# Shaping an antibody Fv against the nitrite reductase small subunit

This site on the small subunit of nitrite reductase (NADH) from Pseudomonadota posed a problem of mixed chemistry. It consisted largely of loops, where small nonpolar patches lay among charged side chains and exposed backbone groups. A binder had to cover those patches while replacing the hydrogen bonds that nearby polar groups would otherwise make with water. All structures and binding effects described here were computed rather than measured.

Target sequence: MGGRLSNSGVCALVNGKQVAVFRLDDDSLYALDNRDPFSRANVLARGIVGDVKGERVVASPVYKHHFSLASGACVEDPAVQLKVYPVRVEGHTVWVGNGS

Starting Fv: VH: QVQLVQSGAEVKKPGASVKVSCKASGYDSDYYSMNWMRQAPGQGLEWMGWIQANSDVTKYADKFQGRVTFTLDTSISTAYMELSRLRSDDTAVYYCARFEVLRRVLRVYWGQGTLVTVSS VL: DVVMTQSPLSLPVTLGQPASISCRSSQSLVNSNGDTLLHWYLQKPGQSPQLLIYKVSNRASGVPDRFSGSGSGTDFTLKISRVEAEDVGVYYCMQTFQLPFTFGQGTKLEIK

Modelled complex:
């Protein structure tokens, strides 16, 4: 069982969509939809980053659903998966792709 | 509520492809998965996979991987399932089923079914 | 894959009498939130399936209270307290705990 990560994300607009971007303690970067599909609220950037059975996740602050930072899959409900976005650093700039 | 209307019955020869449409009307949102099931004559239900409305992510049951493709055209609220290299044991009624979860409540809406007959 | 096993597969019932259908899963369907992802459907003759019960015991909208679900972990039961003519059809349990989603074989309920 992994430890708790307390990093928070930031919200960015990418072509008018809110995207949550997270940087973890190992400097890995992740980006996924900011909108929690269960509450329909744009809150995932404010979620708690953690680990569930070796999977790095963000917990939504509303109903505590966990979404894989890598895949967007909801741990609690396999019928739900968020869009994830490619993200990388170019020089001093974080670039968030359109995800395809 | 949401109504799902599927395309009409099809008769195909082995080796052909079929594309079934599933059009939504009524209230619409992008917070759902469109699931596809089939039911061979006199048999039970079999899950084929799903497509997520807001991300277009797809999951296919292993049995259909490589033969099935799900797509979604949100401009006309229509989902599609295409199954290729048809065999006689693909004869079934194909259903779209829209799974919506809000908070912790599940709602499921089914299309009327599309009979696909594969015969030589 | 999670195997779902229903019994009985055929259930003739006298009108007005209770009915009980069992469903067993090959593994626990309890997720990390404590929800159990087991659902029940009825497919009436000539119709598409319709959701009766979700997450073991929650009636879907419009479903009469004579339908109830119970169970835990791997063993589940759908009960109809007093069977009516409109209850005729095939009942399926379904798990959405793990991909691929799977159904039981179905239980055909008929009036004697």

Numbering is sequential along each chain, not by an antibody scheme. Binder residues are marked VH or VL, and unmarked residues belong to the target.

In the starting model, CDR-H2 and the VL loops met the target loop running from Glu76 to Lys83. CDR-H1 and CDR-H3 met another patch, around Arg35, Pro37, Phe38 and Arg40. Each trial was built on and compared with the reference, meaning the best design up to that point.

## The VL loops at Glu76 and Pro78

In trial 1, variant VL Asn33→Tyr + VL Phe101→Asp was predicted to be strongly affinity-lowering. VL Asn33 had rested against Glu76, and VL Phe101 had covered Pro78 and Ala79. The variant could not be placed reliably, so its contacts were unknown. A carboxylate would be a poor cover for that nonpolar patch, although the bulky tyrosine may also have contributed. The starting design remained the reference.

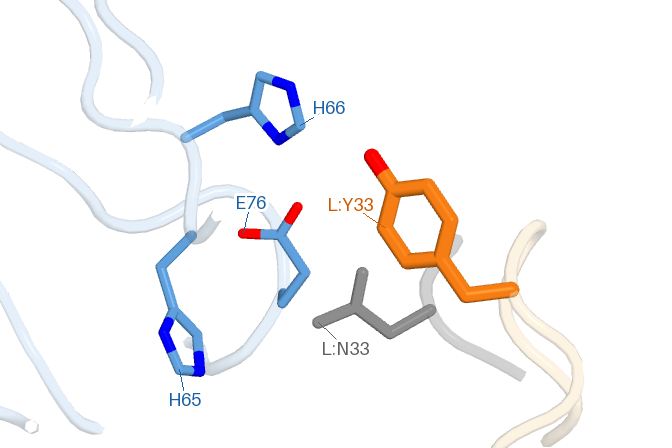
VL Asn33→Tyr laid onto the earlier design's pose, with the old side chain gray, the new one orange, and target His65, His66 and Glu76 blue. Dashes in these pictures mark polar contacts in a single prediction; the description keeps to bonds found in a majority of the models.

In trial 2, predicted binding with VL Leu99→Ile + VL Phe101→Thr worsened sharply, and the pair was dropped. Both original CDR-L3 side chains had lain against Pro78. No dependable pose emerged, but isoleucine branches closer to the backbone than leucine and threonine is much shorter than phenylalanine, so either could have loosened the fit around the proline ring.

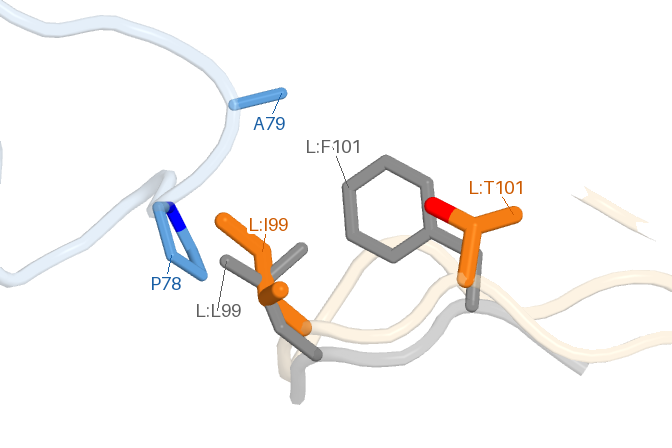
VL Leu99→Ile + VL Phe101→Thr, with target Pro78 and Ala79.

In trial 3, the VH Ser33→Lys + VL Asn33→Asp variant's modelled binding fell far short of the reference. VH Ser33 in CDR-H1 had only grazed Ala79, while VL Asn33 in CDR-L1 had touched Glu76. The new arrangement was uncertain. Aspartate might have been repelled by the glutamate, and the long lysine might have lacked room. Neither was kept.

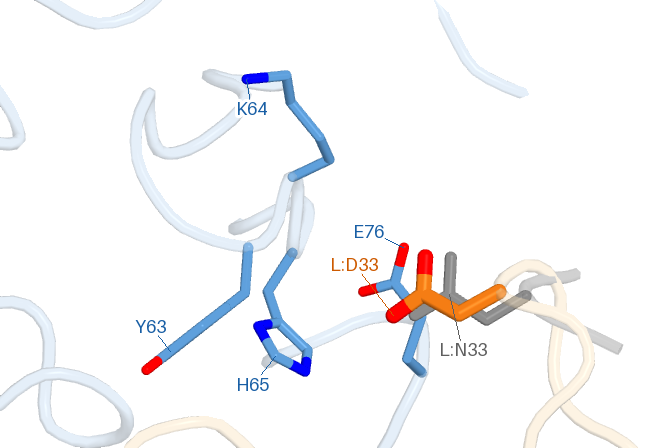
VL Asn33→Asp, with target Tyr63, Lys64, His65 and Glu76.

In trial 4, VL Asn31→His + VL Thr96→Val, when placed in the reference, shifted predicted binding very unfavorably and was discarded. VL Asn31 had hydrogen-bonded to the backbone of Glu76, and VL Thr96 had brushed Pro78. The variant had no trustworthy pose. Histidine can form hydrogen bonds, but its ring may not have matched the amide's geometry, and valine removed a hydroxyl that might have supported CDR-L3.

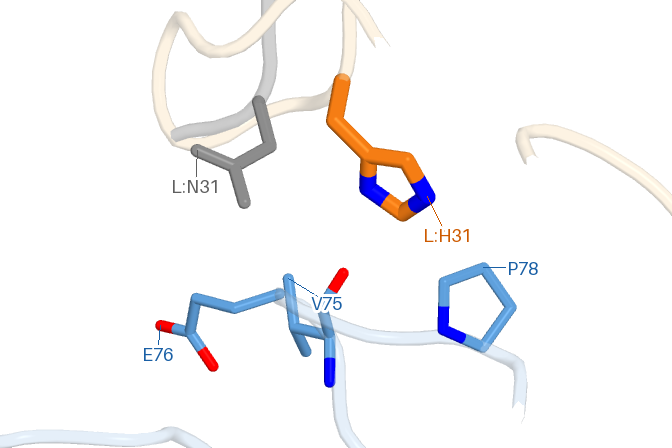
VL Asn31→His, with target Val75, Glu76 and Pro78.

## CDR-H2 along Ala79 to Lys83

In trial 5, variant VH Gln52→Val + VH Ser55→Glu was computed to be affinity-lowering, so the reference stood. VH Gln52 had hydrogen-bonded to the backbone of Ala79 and Gln81, which a valine side chain cannot do. VH Ser55 had sat against Lys83. Glutamate could in principle pair with that lysine, but there was no reliable pose to show it, and any such gain apparently did not offset the costs.

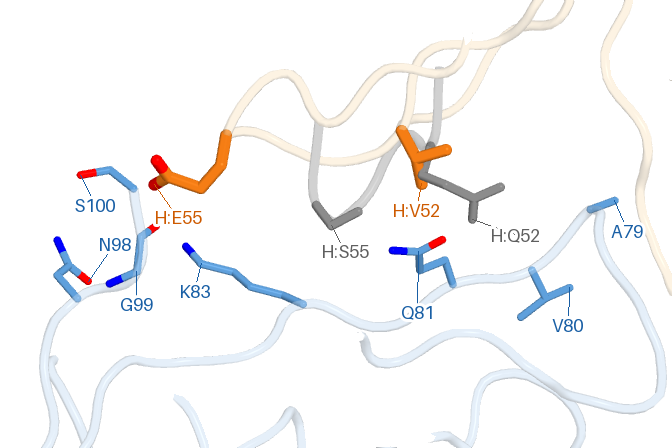
VH Gln52→Val + VH Ser55→Glu laid onto the earlier design's pose, with target residues including Ala79, Val80, Gln81 and Lys83.

## The surroundings of Pro78

In trial 6, predicted binding with VH Ser33→Ala + VL Phe101→Val worsened greatly, and both mutations were left behind. The serine had made only marginal contact with Ala79, whereas the phenylalanine had spanned Pro78 and Ala79. The new contacts could not be established. Since valine is also nonpolar, the result suggested that the ring's size and flat face mattered, though the alanine's effect could not be separated out.

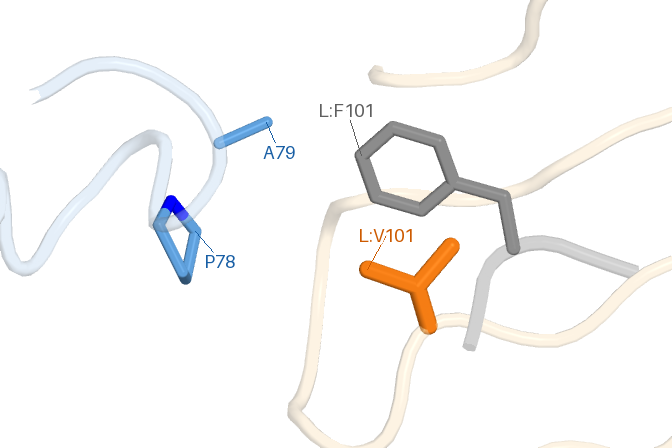
VL Phe101→Val, with target Pro78 and Ala79.

In trial 7, the VH Val108→Ala + VL Leu99→Tyr variant's computed binding roughly paralleled the reference. VH position 108 had no steady target contact before or after. The tyrosine kept the leucine's contact with Pro78 and added a hydrogen bond to its backbone. The pose shifted, with VH Ser33 now bonding to Gln81, VH Gln52 bonding to the Leu82 backbone and VH Val57 reaching Ser71. In exchange, VH Trp50 lost its bond to the Pro78 backbone, and VH Gln52 lost its hold on Ala79 and Val80. Gains and losses seemed to cancel, and the pair was not adopted.

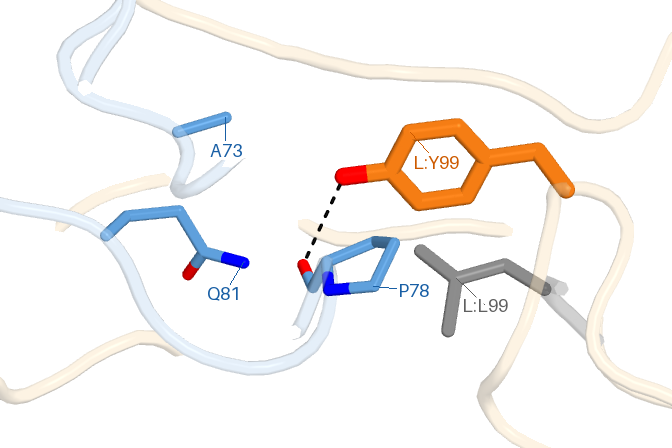
VL Leu99→Tyr, with target Ala73, Pro78 and Gln81.

In trial 8, VH Tyr32→Phe + VL Phe97→His left predicted binding about where it was. Neither ring at VH position 32 engaged the target consistently, and both rings at VL position 97 merely skimmed Pro78. These positions were probably peripheral enough to tolerate one aromatic side chain in place of another. The reference did not change.

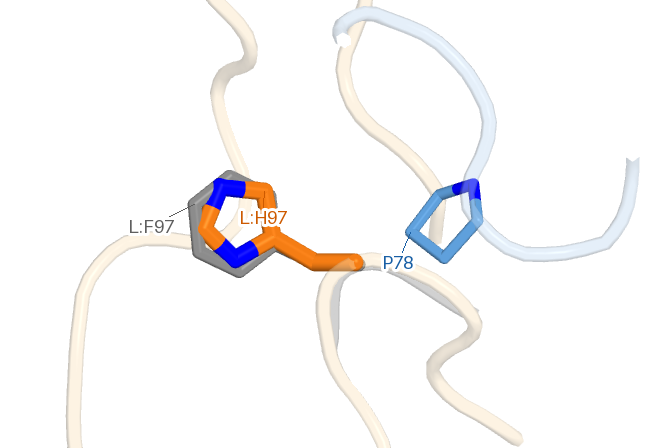
VL Phe97→His, with target Pro78.

In trial 9, variant VL Asn31→Tyr + VL Thr96→Ile was predicted to lower affinity severely and was set aside. As in trial 4, the amide bonded to the Glu76 backbone and the threonine at the edge of Pro78 were replaced together, and no convincing pose resulted. Larger side chains may have crowded this corner, but the loss could not be assigned to either position.

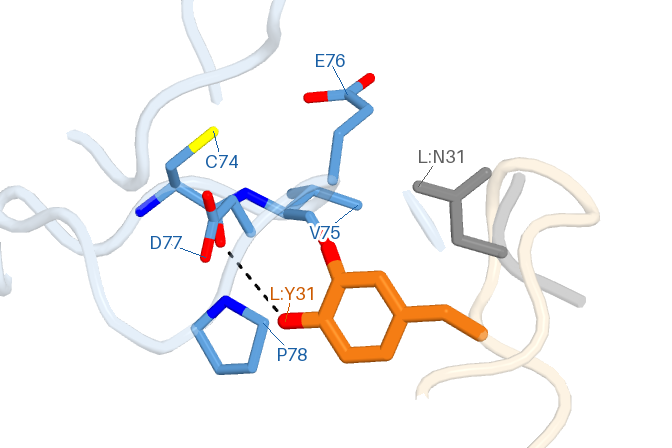
VL Asn31→Tyr, with the target stretch from Cys74 to Pro78.

## CDR-H2, CDR-H3 and the VL periphery

In trial 10, predicted binding with VH Gln52→Asn + VH Asn54→Asp improved, and this variant became the reference. The shorter amide at VH position 52 preserved the hydrogen bonds to the Ala79 and Gln81 backbone and leaned on Gln81 instead of Val80. VH Ser55 gained a bond to the Gln81 backbone, and VH Trp50 settled against Pro78, suggesting a closer seat for CDR-H2. VH Asn54 had scarcely reached target Lys17 and Asp33, and its replacement put a negative charge near that same Asp33. This contact did not explain the gain, and neither mutation was tested alone.

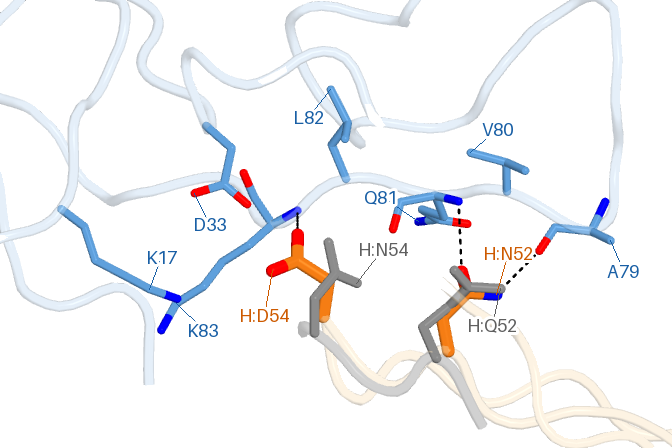
VH Gln52→Asn + VH Asn54→Asp, with target Lys17, Asp33 and Ala79 to Lys83.

In trial 11, the VH Leu102→Pro + VL Asp35→Asn variant's predicted binding underperformed the new reference by a wide margin, and the pair was dropped. VH Leu102 had lain against Arg40, while VL Asp35 had no lasting target contact. Proline restricts the backbone and could have reshaped CDR-H3, and removing the CDR-L1 charge could have disturbed interactions within the Fv. Without a reliable pose, the cause remained open.

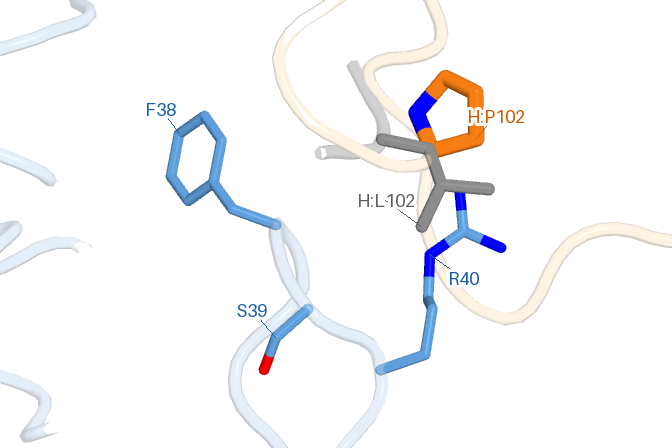
VH Leu102→Pro laid onto the earlier design's pose, with target Phe38, Ser39 and Arg40.

In trial 12, VH Ser55→Thr + VL Thr96→Leu, when placed in the reference, shifted modelled binding steeply downward and was not retained. VH Ser55 had bonded to the Gln81 backbone and touched Lys83. Threonine kept the hydroxyl, but its extra methyl may not have fitted. Alternatively, VL Thr96 may have mattered more than its faint contact with Pro78 implied, since this was another large loss involving a nonpolar replacement there. The variant's placement was too uncertain to decide.

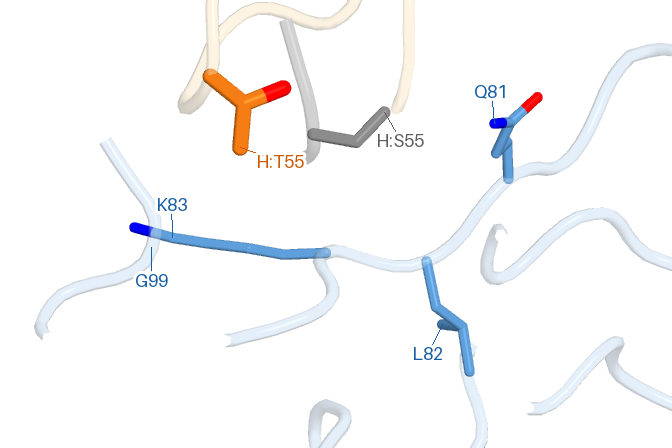
VH Ser55→Thr laid onto the earlier design's pose, with target Gln81, Leu82, Lys83 and Gly99.

In trial 13, variant VH Asn52→Thr + VL Leu37→Gly was computed to be affinity-lowering, leaving the reference in place. Its pose was unresolved. Threonine probably could not reproduce the amide's bonds to the Ala79 and Gln81 backbone. VL Leu37 had only lightly touched Glu76 and Pro78, but glycine could have left a gap or made CDR-L1 more flexible.

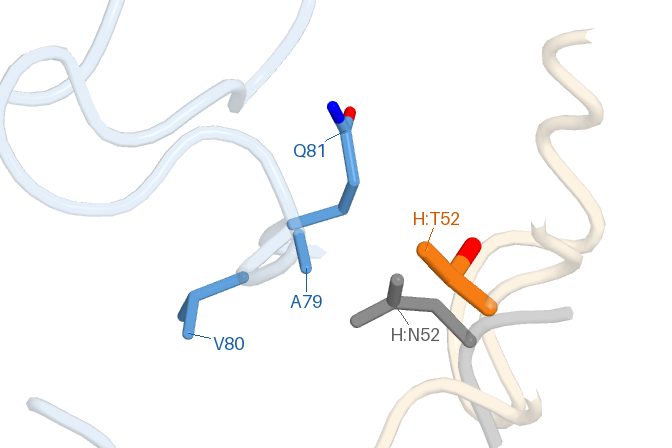
VH Asn52→Thr, with target Ala79, Val80 and Gln81.

## CDR-H3 at Phe38 and Arg40

In trial 14, predicted binding with VH Phe99→Val + VH Leu102→Pro improved greatly, and both mutations entered the reference. Where the leucine had met Arg40, the proline lay against Phe38, and neighboring VH Val101 extended its contacts to Pro37 and Val80. This nonpolar packing apparently outweighed several costs. VH Arg103 lost its backbone hydrogen bond with Phe38 and its contact with Tyr63, and came near the like-charged Arg40. VL Asn31 also lost its packing against Glu76, though its hydrogen bond survived.

VH position 99 made no steady target contact in either form, so any effect was presumably indirect. The same proline had been part of a large predicted loss in trial 11, which showed that the accompanying mutation mattered. The smaller valine may have let the loop accommodate proline, or VL Asp35→Asn may have caused the earlier loss.

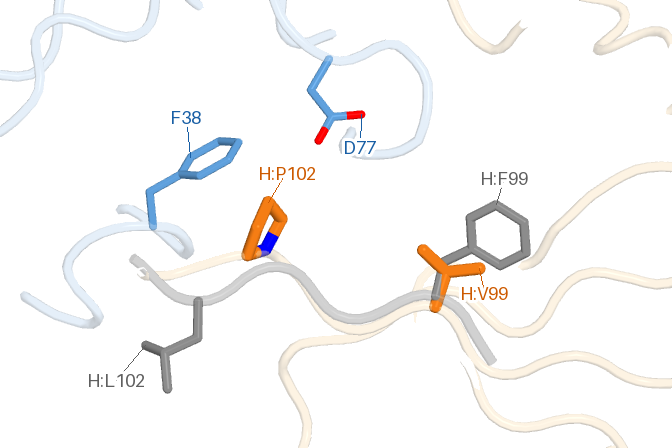
VH Phe99→Val + VH Leu102→Pro, with the old binder laid onto the new pose and target Phe38 and Asp77 drawn.

## The backbone of Glu76 and Pro78

In trial 15, the VH Trp50→Leu + VL Asn31→Tyr variant's predicted binding fell far below the reference, and the pair was rejected. Leucine still touched Ala79 but lost the tryptophan's contact with Gln81 and, lacking an indole NH, its bond to the Pro78 backbone. The tyrosine bonded to the backbone of Val75 instead of Glu76 and rested against both residues, while VL Asn33 lost contact with Glu76. The new contacts seemed unable to repay those surrendered.

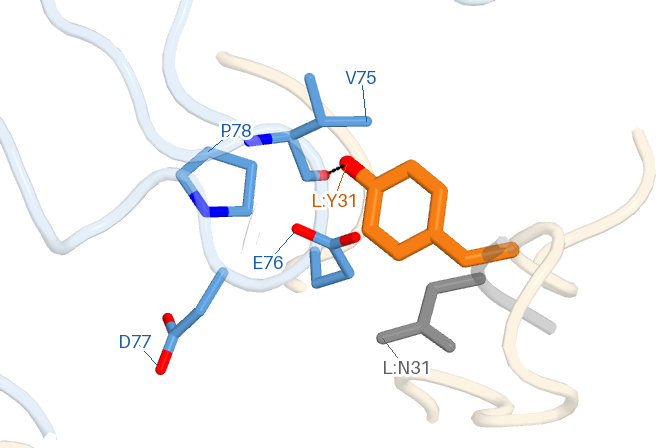
VL Asn31→Tyr, with target Val75, Glu76, Asp77 and Pro78.

## The whole interface

The best design was that of trial 14, carrying VH Gln52→Asn + VH Asn54→Asp + VH Phe99→Val + VH Leu102→Pro with VL unchanged. Its predicted binding was far better than that of the starting Fv, and its interface was modelled with moderate confidence.

Final Fv: VH: QVQLVQSGAEVKKPGASVKVSCKASGYDSDYYSMNWMRQAPGQGLEWMGWINADSDVTKYADKFQGRVTFTLDTSISTAYMELSRLRSDDTAVYYCARVEVPRRVLRVYWGQGTLVTVSS VL: DVVMTQSPLSLPVTLGQPASISCRSSQSLVNSNGDTLLHWYLQKPGQSPQLLIYKVSNRASGVPDRFSGSGSGTDFTLKISRVEAEDVGVYYCMQTFQLPFTFGQGTKLEIK

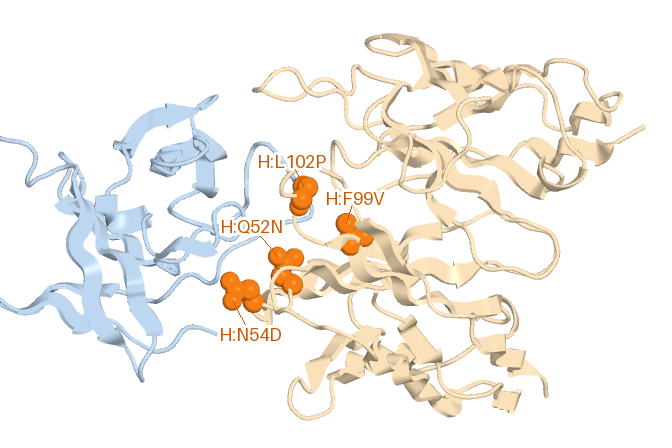
The final complex, with the target pale blue, the binder pale orange and the side chains that differ from the start as orange spheres.

The predictions favored a binder that hydrogen-bonded to the target's exposed loop backbone. That meant compact amides at VL 31 for Glu76 and VH 52 for Ala79 and Gln81, an indole at VH 50 for Pro78, and a small hydroxyl at VH 55 for Gln81. They also favored broad nonpolar cover of Pro78 and Ala79 by VL Phe101, with leucine or tyrosine at VL 99. On the other patch, VH Tyr31 bonded to Arg35, while VH Val101 and VH Pro102 supplied compact nonpolar surfaces around Phe38, in a loop that also carried VH Val99.

Because mutations came in pairs, the cautions about single positions remained inferences. The predictions argued against shrinking or charging VL Phe101, making VL Thr96 nonpolar, putting rings at VL 31, placing bulk or negative charge at VL 33, and giving up the amide at VH 52 or the indole at VH 50.